Engineer: The target is dihydrofolate reductase: MIQLVFAHARNEFGSHDGMPWPRITQDFKNFKARTLGTTLVMGAKTFQSLRAPLPDRKHIVVSDNTRPLPKCKNGSLADYYVSPDNLEEELELWKNSEQHYSVIGGVALLKQAIPYASRIIHTDISYDRMQGTEVTQTLDEEFINDIWYYGEQVERHWYRIDETTSITENVLINNELTPWILN

The starting minibinder is: MPIKLSDETFKKLVTRLKEEGFQVAYDGEDLNAEEEFKKAGPFVQFFLRYPSPDGNYKDVVNFFQRKGEYYLKLNKRKFEELKEKTLKLLKEVQ

Here is the predicted structure of the unmutated complex.
């Protein structure tokens, strides 16, 4: 079973250690709660942005197998590496597995994985952009639109962080007869 | 499936729902949803909420924007009475 787990503020995308908004402890708590018991799947840049592998979860990194294996900032390797050429086959196997997989980014990997996902957990960040840093990745308008258009929201958890900051964790499902389509 | 709304129908429906005791929320805040919805575009969803005696909310209806069009999405699993009320008001303002 594949789920997507990510956060965004409008079109701004952020990975666990590479977000443009200020650190939000509640978002990190929610991410941990949603990804414990799953294997994390991520792109090379996302893994390289981590100080260390996230505790108590296996890491699969999508990386070109003709280059040195990506490492965390502390020099740690992932548990598994998948080449881009094999990714579609692996996504199909993971979709049909009894094991649970969480695809966490970047944006390109989320787009490639969404046809195989049965659940999407996305956190909508509202914050004062003046308190943010440089945006390095952006989401397409159509990607978010299609999640809301085709998805069924089954959970919504709102948290006030401070006077200018709030987050909303959304859990959406589809059935396999109603895919998440970006066409 | 989502129901497409004209600008006029969207404005009228939100007004009528508020008169019936619904609260319009954006990211958990009760805002001027019409203005904020238009300003925020496709990355923001508004929730029509009905207060519950236990201090929680019933999230009956989602409003969102796609390609410059307004959409209404009813909760598929819960709140049948409030959904029917919403659909009745929709017919009245169309």

Analyst: All structures and binding effects here are computed predictions, and none is measured.

Engineer: The binder's loop residue Pro2 touches target Tyr149, while its strand residue Arg66 meets Asn145 and Tyr149 and salt-bridges Asp146. Does P2L/R66M leave predicted affinity intact?

Analyst: No, predicted affinity drops, and the variant cannot be placed reliably. Losing the salt bridge may contribute, but either mutation could be responsible.

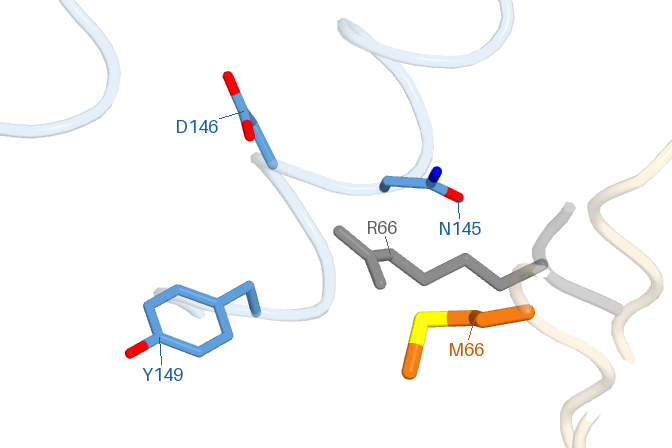
R66M near target Asn145, Asp146 and Tyr149, with the old side chain gray, the new one orange and target residues blue. Throughout, dashed lines are the polar contacts of just the one model drawn; the description keeps to bonds found in a majority of the models.

Engineer: On neighboring binder strands, Phe47 lies against target Gln153 and Arg156, and Asp59 pairs with that arginine. Is F47Y/D59Y deleterious to modelled binding?

Analyst: Yes, deleterious, with no dependable binding arrangement. Removing Arg156's charge partner is a plausible cause, though the added hydroxyl at 47 could also matter.

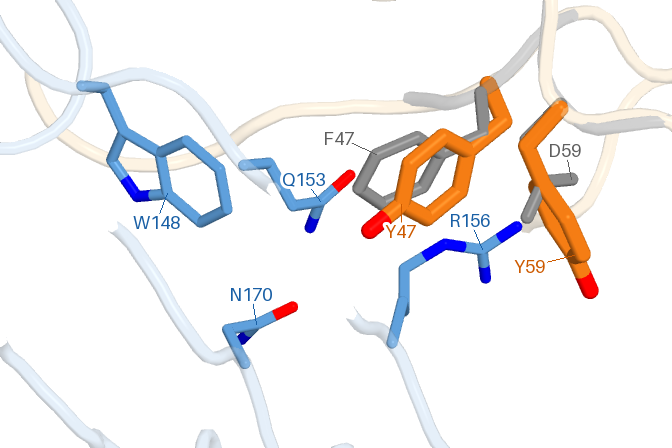
F47Y/D59Y laid onto the parent's pose, near target Trp148, Gln153 and Arg156.

Engineer: Binder Phe43, in a loop, nestles among target Arg10, Asn11, Asp140, Glu141 and Ile144, and binder Arg66 pairs with Asp146. Is predicted binding lower or higher after F43S/R66Y?

Analyst: Lower, so the start remains the parent sequence. The new interface is uncertain, but serine offers little packing surface and tyrosine lacks arginine's charge.

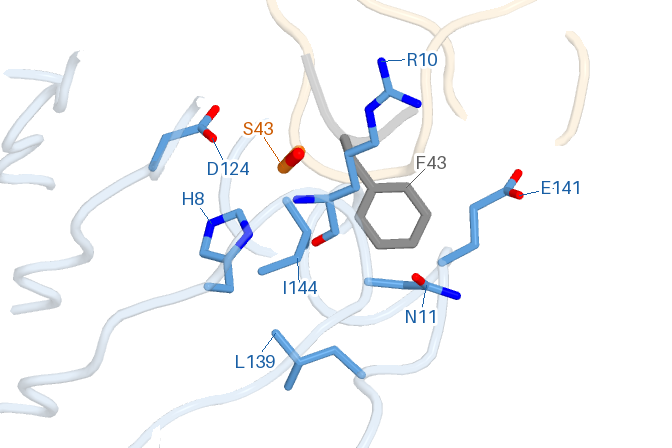
F43S among target Arg10, Asn11, Glu141 and Ile144.

Engineer: The binder's strand residue Asn62 grazes target Trp148 and Gln153. Does N62Q preserve affinity?

Analyst: Yes, predicted affinity is intact. Glutamine rests against Trp148 without evident benefit and is not kept.

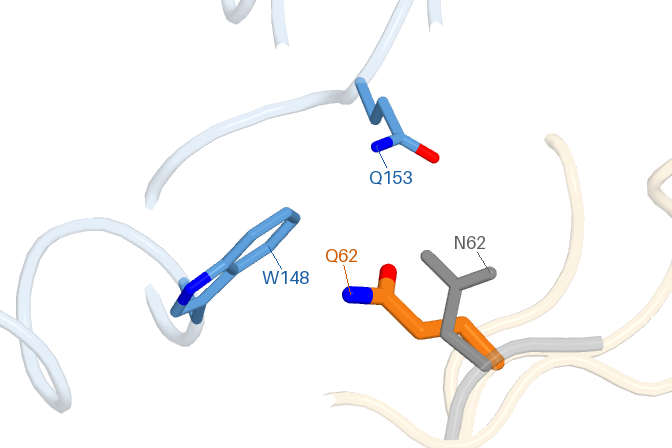
N62Q beside target Trp148 and Gln153.

Engineer: Asp27, in a binder loop, hydrogen-bonds through its backbone to target Trp158. Is D27N deleterious?

Analyst: No, it is predicted to be advantageous and joins the parent sequence. Asn27 keeps that bond and adds one to target Thr168, perhaps because an amide can donate hydrogen bonds as well as accept them.

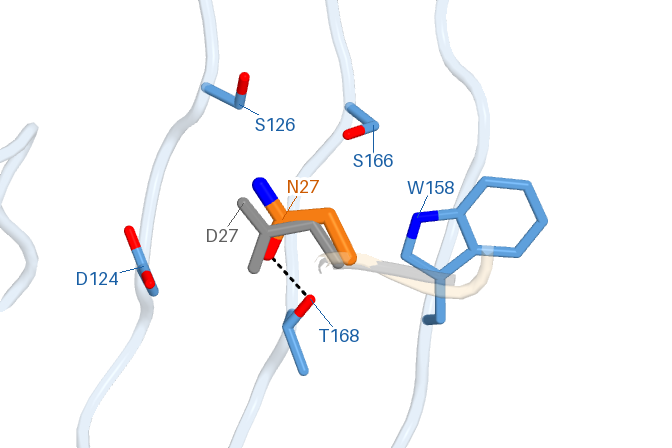
D27N near target Asp124, Trp158 and Thr168.

Engineer: Along a binder strand, Val61 has no consistent target contact, and Asn62 brushes target Trp148 and Gln153. Is computed binding lower or higher after V61G/N62V?

Analyst: Much higher, and both mutations carry forward. Gly61 has no steady contact either, Val62 sits against Trp148, and binder Asn27 switches from target Thr168 to Ser126 and Ser166. Since glutamine also reaches Trp148 without benefit, valine's compact, nonpolar shape may be what suits the ring, though glycine's contribution cannot be separated.

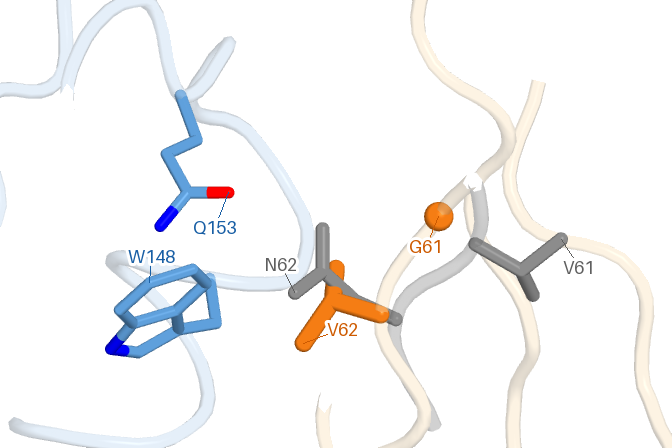
V61G/N62V near target Trp148 and Gln153.

Engineer: The binder's loop residue Tyr26 skims target Asp124 and Ser126, while its strand residue Arg49 lacks a steady partner. Does Y26H/R49L leave affinity intact?

Analyst: Predicted affinity actually increases, making this the parent sequence. His26 touches and hydrogen-bonds to Asp124, binder Asn27 reaches that residue's backbone, and Leu49 leans on target Arg156. Replacing a positive charge near Arg156 with nonpolar surface may help, but neither mutation is isolated.

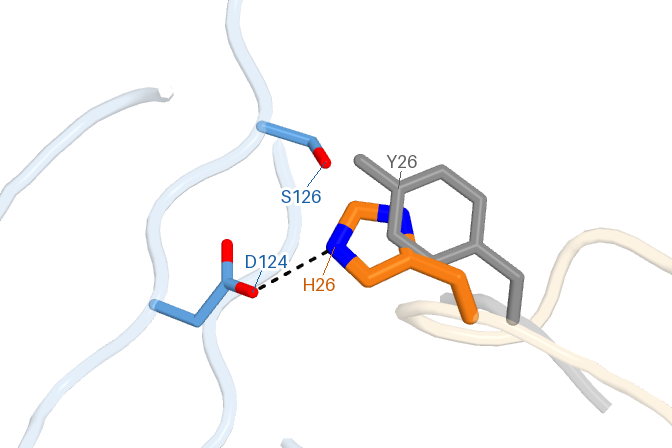
Y26H beside target Asp124 and Ser126.

Engineer: Binder Asn27 now hydrogen-bonds to target Asp124, Ser126, Trp158 and Thr168, and binder Leu49 contacts Arg156. Is N27S/L49Q deleterious to predicted binding?

Analyst: Yes, deleterious. Ser27 retains only its backbone bond to Trp158, Gln49 hardly reaches Arg156, and binder His26 loses Asp124. Serine may be too short for the network, and glutamine too polar to replace leucine.

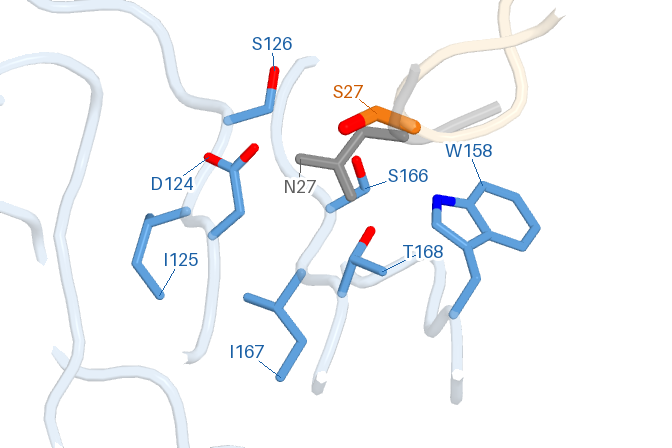
N27S among target Asp124, Ser126, Trp158 and Thr168.

Engineer: In binder loops, Glu29 salt-bridges target Arg160, and Val44 grazes Arg10 and Asp124. On binder strands, Phe47 contacts target Trp148, Gln153 and Arg156, and Asp59 pairs with Arg156. Is modelled binding lower or higher after E29D/V44I/F47L/D59I?

Analyst: Far lower. Both salt bridges disappear, Leu47 keeps only Arg156, and the isoleucines make glancing contacts. Lost charge pairing and aromatic coverage probably add up, in unknown proportions.

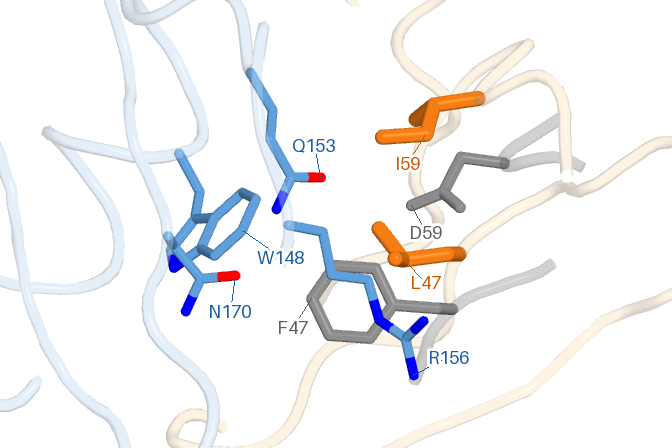
F47L/D59I near target Trp148, Gln153 and Arg156.

Engineer: The binder's strand residue Val62 rests on target Trp148. Does V62D leave affinity intact?

Analyst: No, predicted affinity drops. Asp62 still touches Trp148 and gains a salt bridge to target Arg156, but binder Phe47 loses Trp148 and Leu49 loses Arg156. A charge here seems to disturb the surrounding packing.

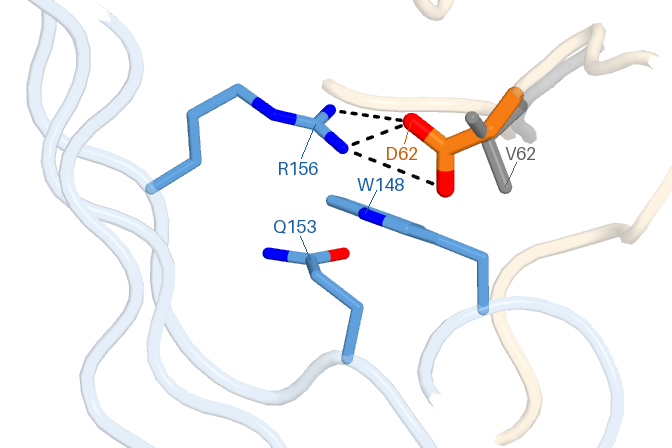
V62D near target Trp148, Gln153 and Arg156.

Engineer: Phe79, in a binder loop, makes no lasting target contact. Is F79H deleterious?

Analyst: No, it is predicted to be neutral and is not kept. His79 also lacks a partner, which probably explains the tolerance. Elsewhere, binder His26 trades target Asp124 for Ser126.

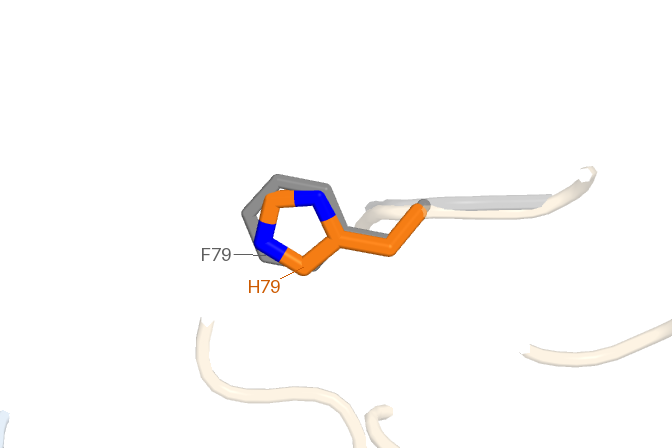
F79H, with no target residue close enough to draw.

Engineer: The binder's loop residue Lys76 lies against target Glu152. Is computed binding lower or higher after K76R?

Analyst: Essentially the same, so Lys76 stays. Arginine keeps the contact, salt-bridges Glu152 and hydrogen-bonds to target Asn175. The contacts do not explain why no gain follows.

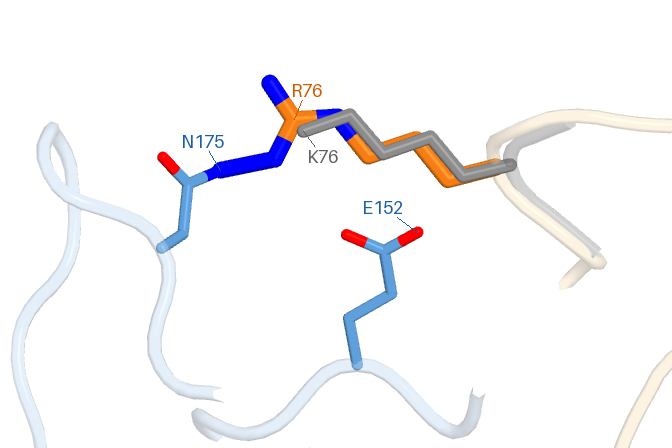
K76R beside target Glu152 and Asn175.

Engineer: Binder Phe43 reaches from its loop to target Arg10, Asn11, Leu139, Asp140, Glu141 and Ile144. Does F43M preserve affinity?

Analyst: Yes, predicted affinity is intact, though the parent sequence keeps phenylalanine. Methionine touches the same residues, suggesting that hydrophobic bulk matters more here than aromaticity.

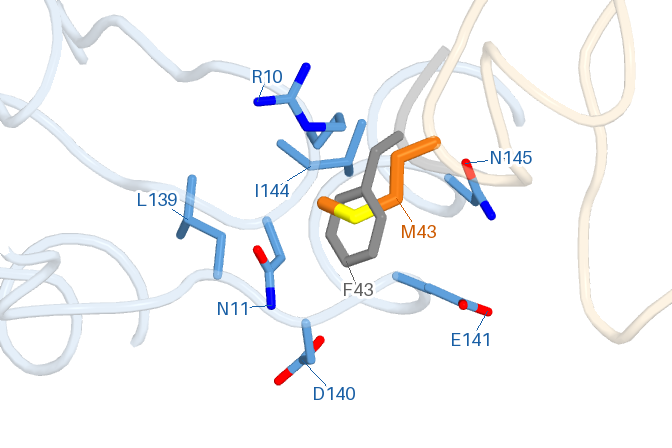
F43M among target Arg10, Asn11, Leu139, Glu141 and Ile144.

Engineer: In binder loops, His26 hydrogen-bonds to target Asp124, Pro42 touches Glu141, and Arg77 salt-bridges Glu152. The binder's helical Glu36 has no steady target contact. Is H26Y/E36A/P42N/R77D deleterious?

Analyst: No, it is predicted to be advantageous and becomes the parent sequence. Tyr26, Ala36 and Asp77 lack steady contacts, but binder Asn42 and Phe43 form backbone hydrogen bonds to Glu141, and Phe43 gains target His8. Replacing proline frees a backbone NH and may let the loop settle better, although no single mutation can be credited.

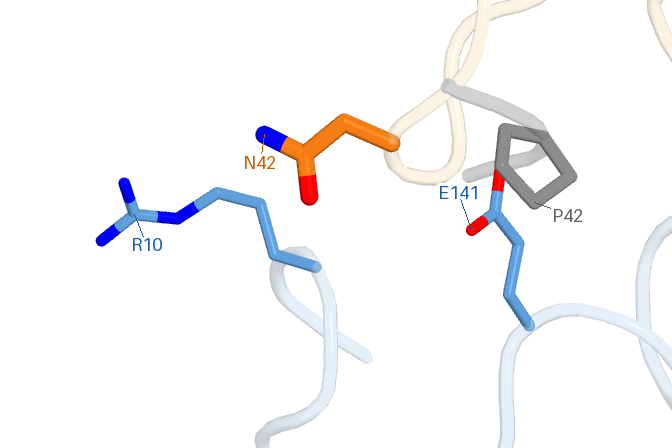
P42N near target Arg10 and Glu141, with the old binder laid onto the new pose.

Engineer: In binder loops, Asn27 bonds to target Ser126 and Ser166, and Lys76 touches Glu152. On binder strands, Val62 meets target Trp148, while Lys73 salt-bridges Glu152 and hydrogen-bonds to the backbones of Trp148, Tyr149 and Gly151. Is predicted binding lower or higher after N27T/V62L/K73L/K76H?

Analyst: Far lower, with no trustworthy placement. Leucine cannot reproduce lysine's bonds at the end of the target helix, a plausible cost, but the other mutations may share the blame.

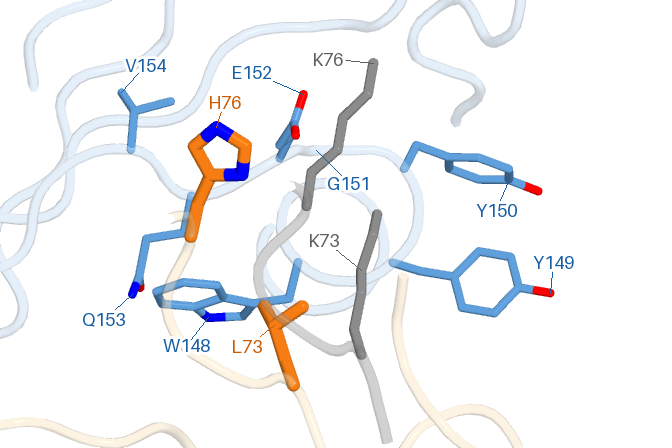
K73L/K76H near target Trp148, Tyr149, Gly151 and Glu152.

Engineer: Which variant is best overall?

Analyst: The one carrying D27N/E36A/P42N/R49L/V61G/N62V/R77D, with position 26 back to tyrosine. It has a confidently modelled interface and is predicted to bind far better than the start: MPIKLSDETFKKLVTRLKEEGFQVAYNGEDLNAEEAFKKAGNFVQFFLLYPSPDGNYKDVGVFFQRKGEYYLKLNKDKFEELKEKTLKLLKEVQ

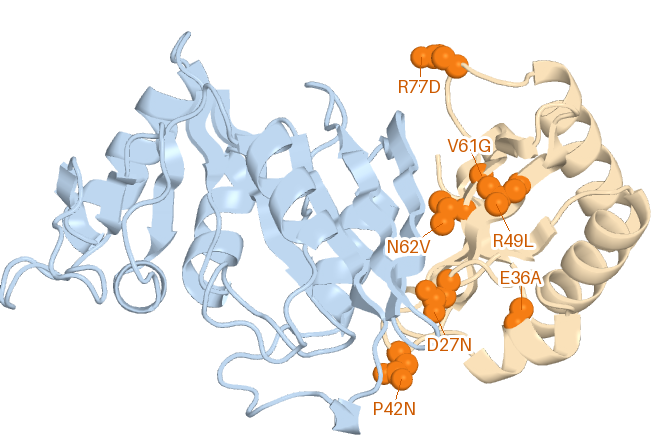
The final complex, with the target pale blue, the binder pale orange and side chains that differ from the start as orange spheres.

Engineer: What does this target want from a binder?

Analyst: The predictions favor nonpolar and aromatic cover over target Trp148 and Tyr149, supplied by binder Phe47, Val62, Phe64 and Tyr71, although the last two are never varied. Glycine at binder position 61 accompanies the favored valine. Around target Arg156, they favor binder Leu49 for packing and Asp59 for charge pairing.

In the binder's loops, they favor an amide at 27 facing the target's serines and threonine, a bulky hydrophobe such as phenylalanine or methionine at 43, and possibly a free backbone NH at 42. Positive side chains at binder positions 66 and 73 complement target Asp146 and Glu152.

They disfavor aspartate at binder position 62, despite its salt bridge. Judging from combined mutations, they also argue against shrinking 27, 43 or 47, or removing the charges at 59, 66 or 73.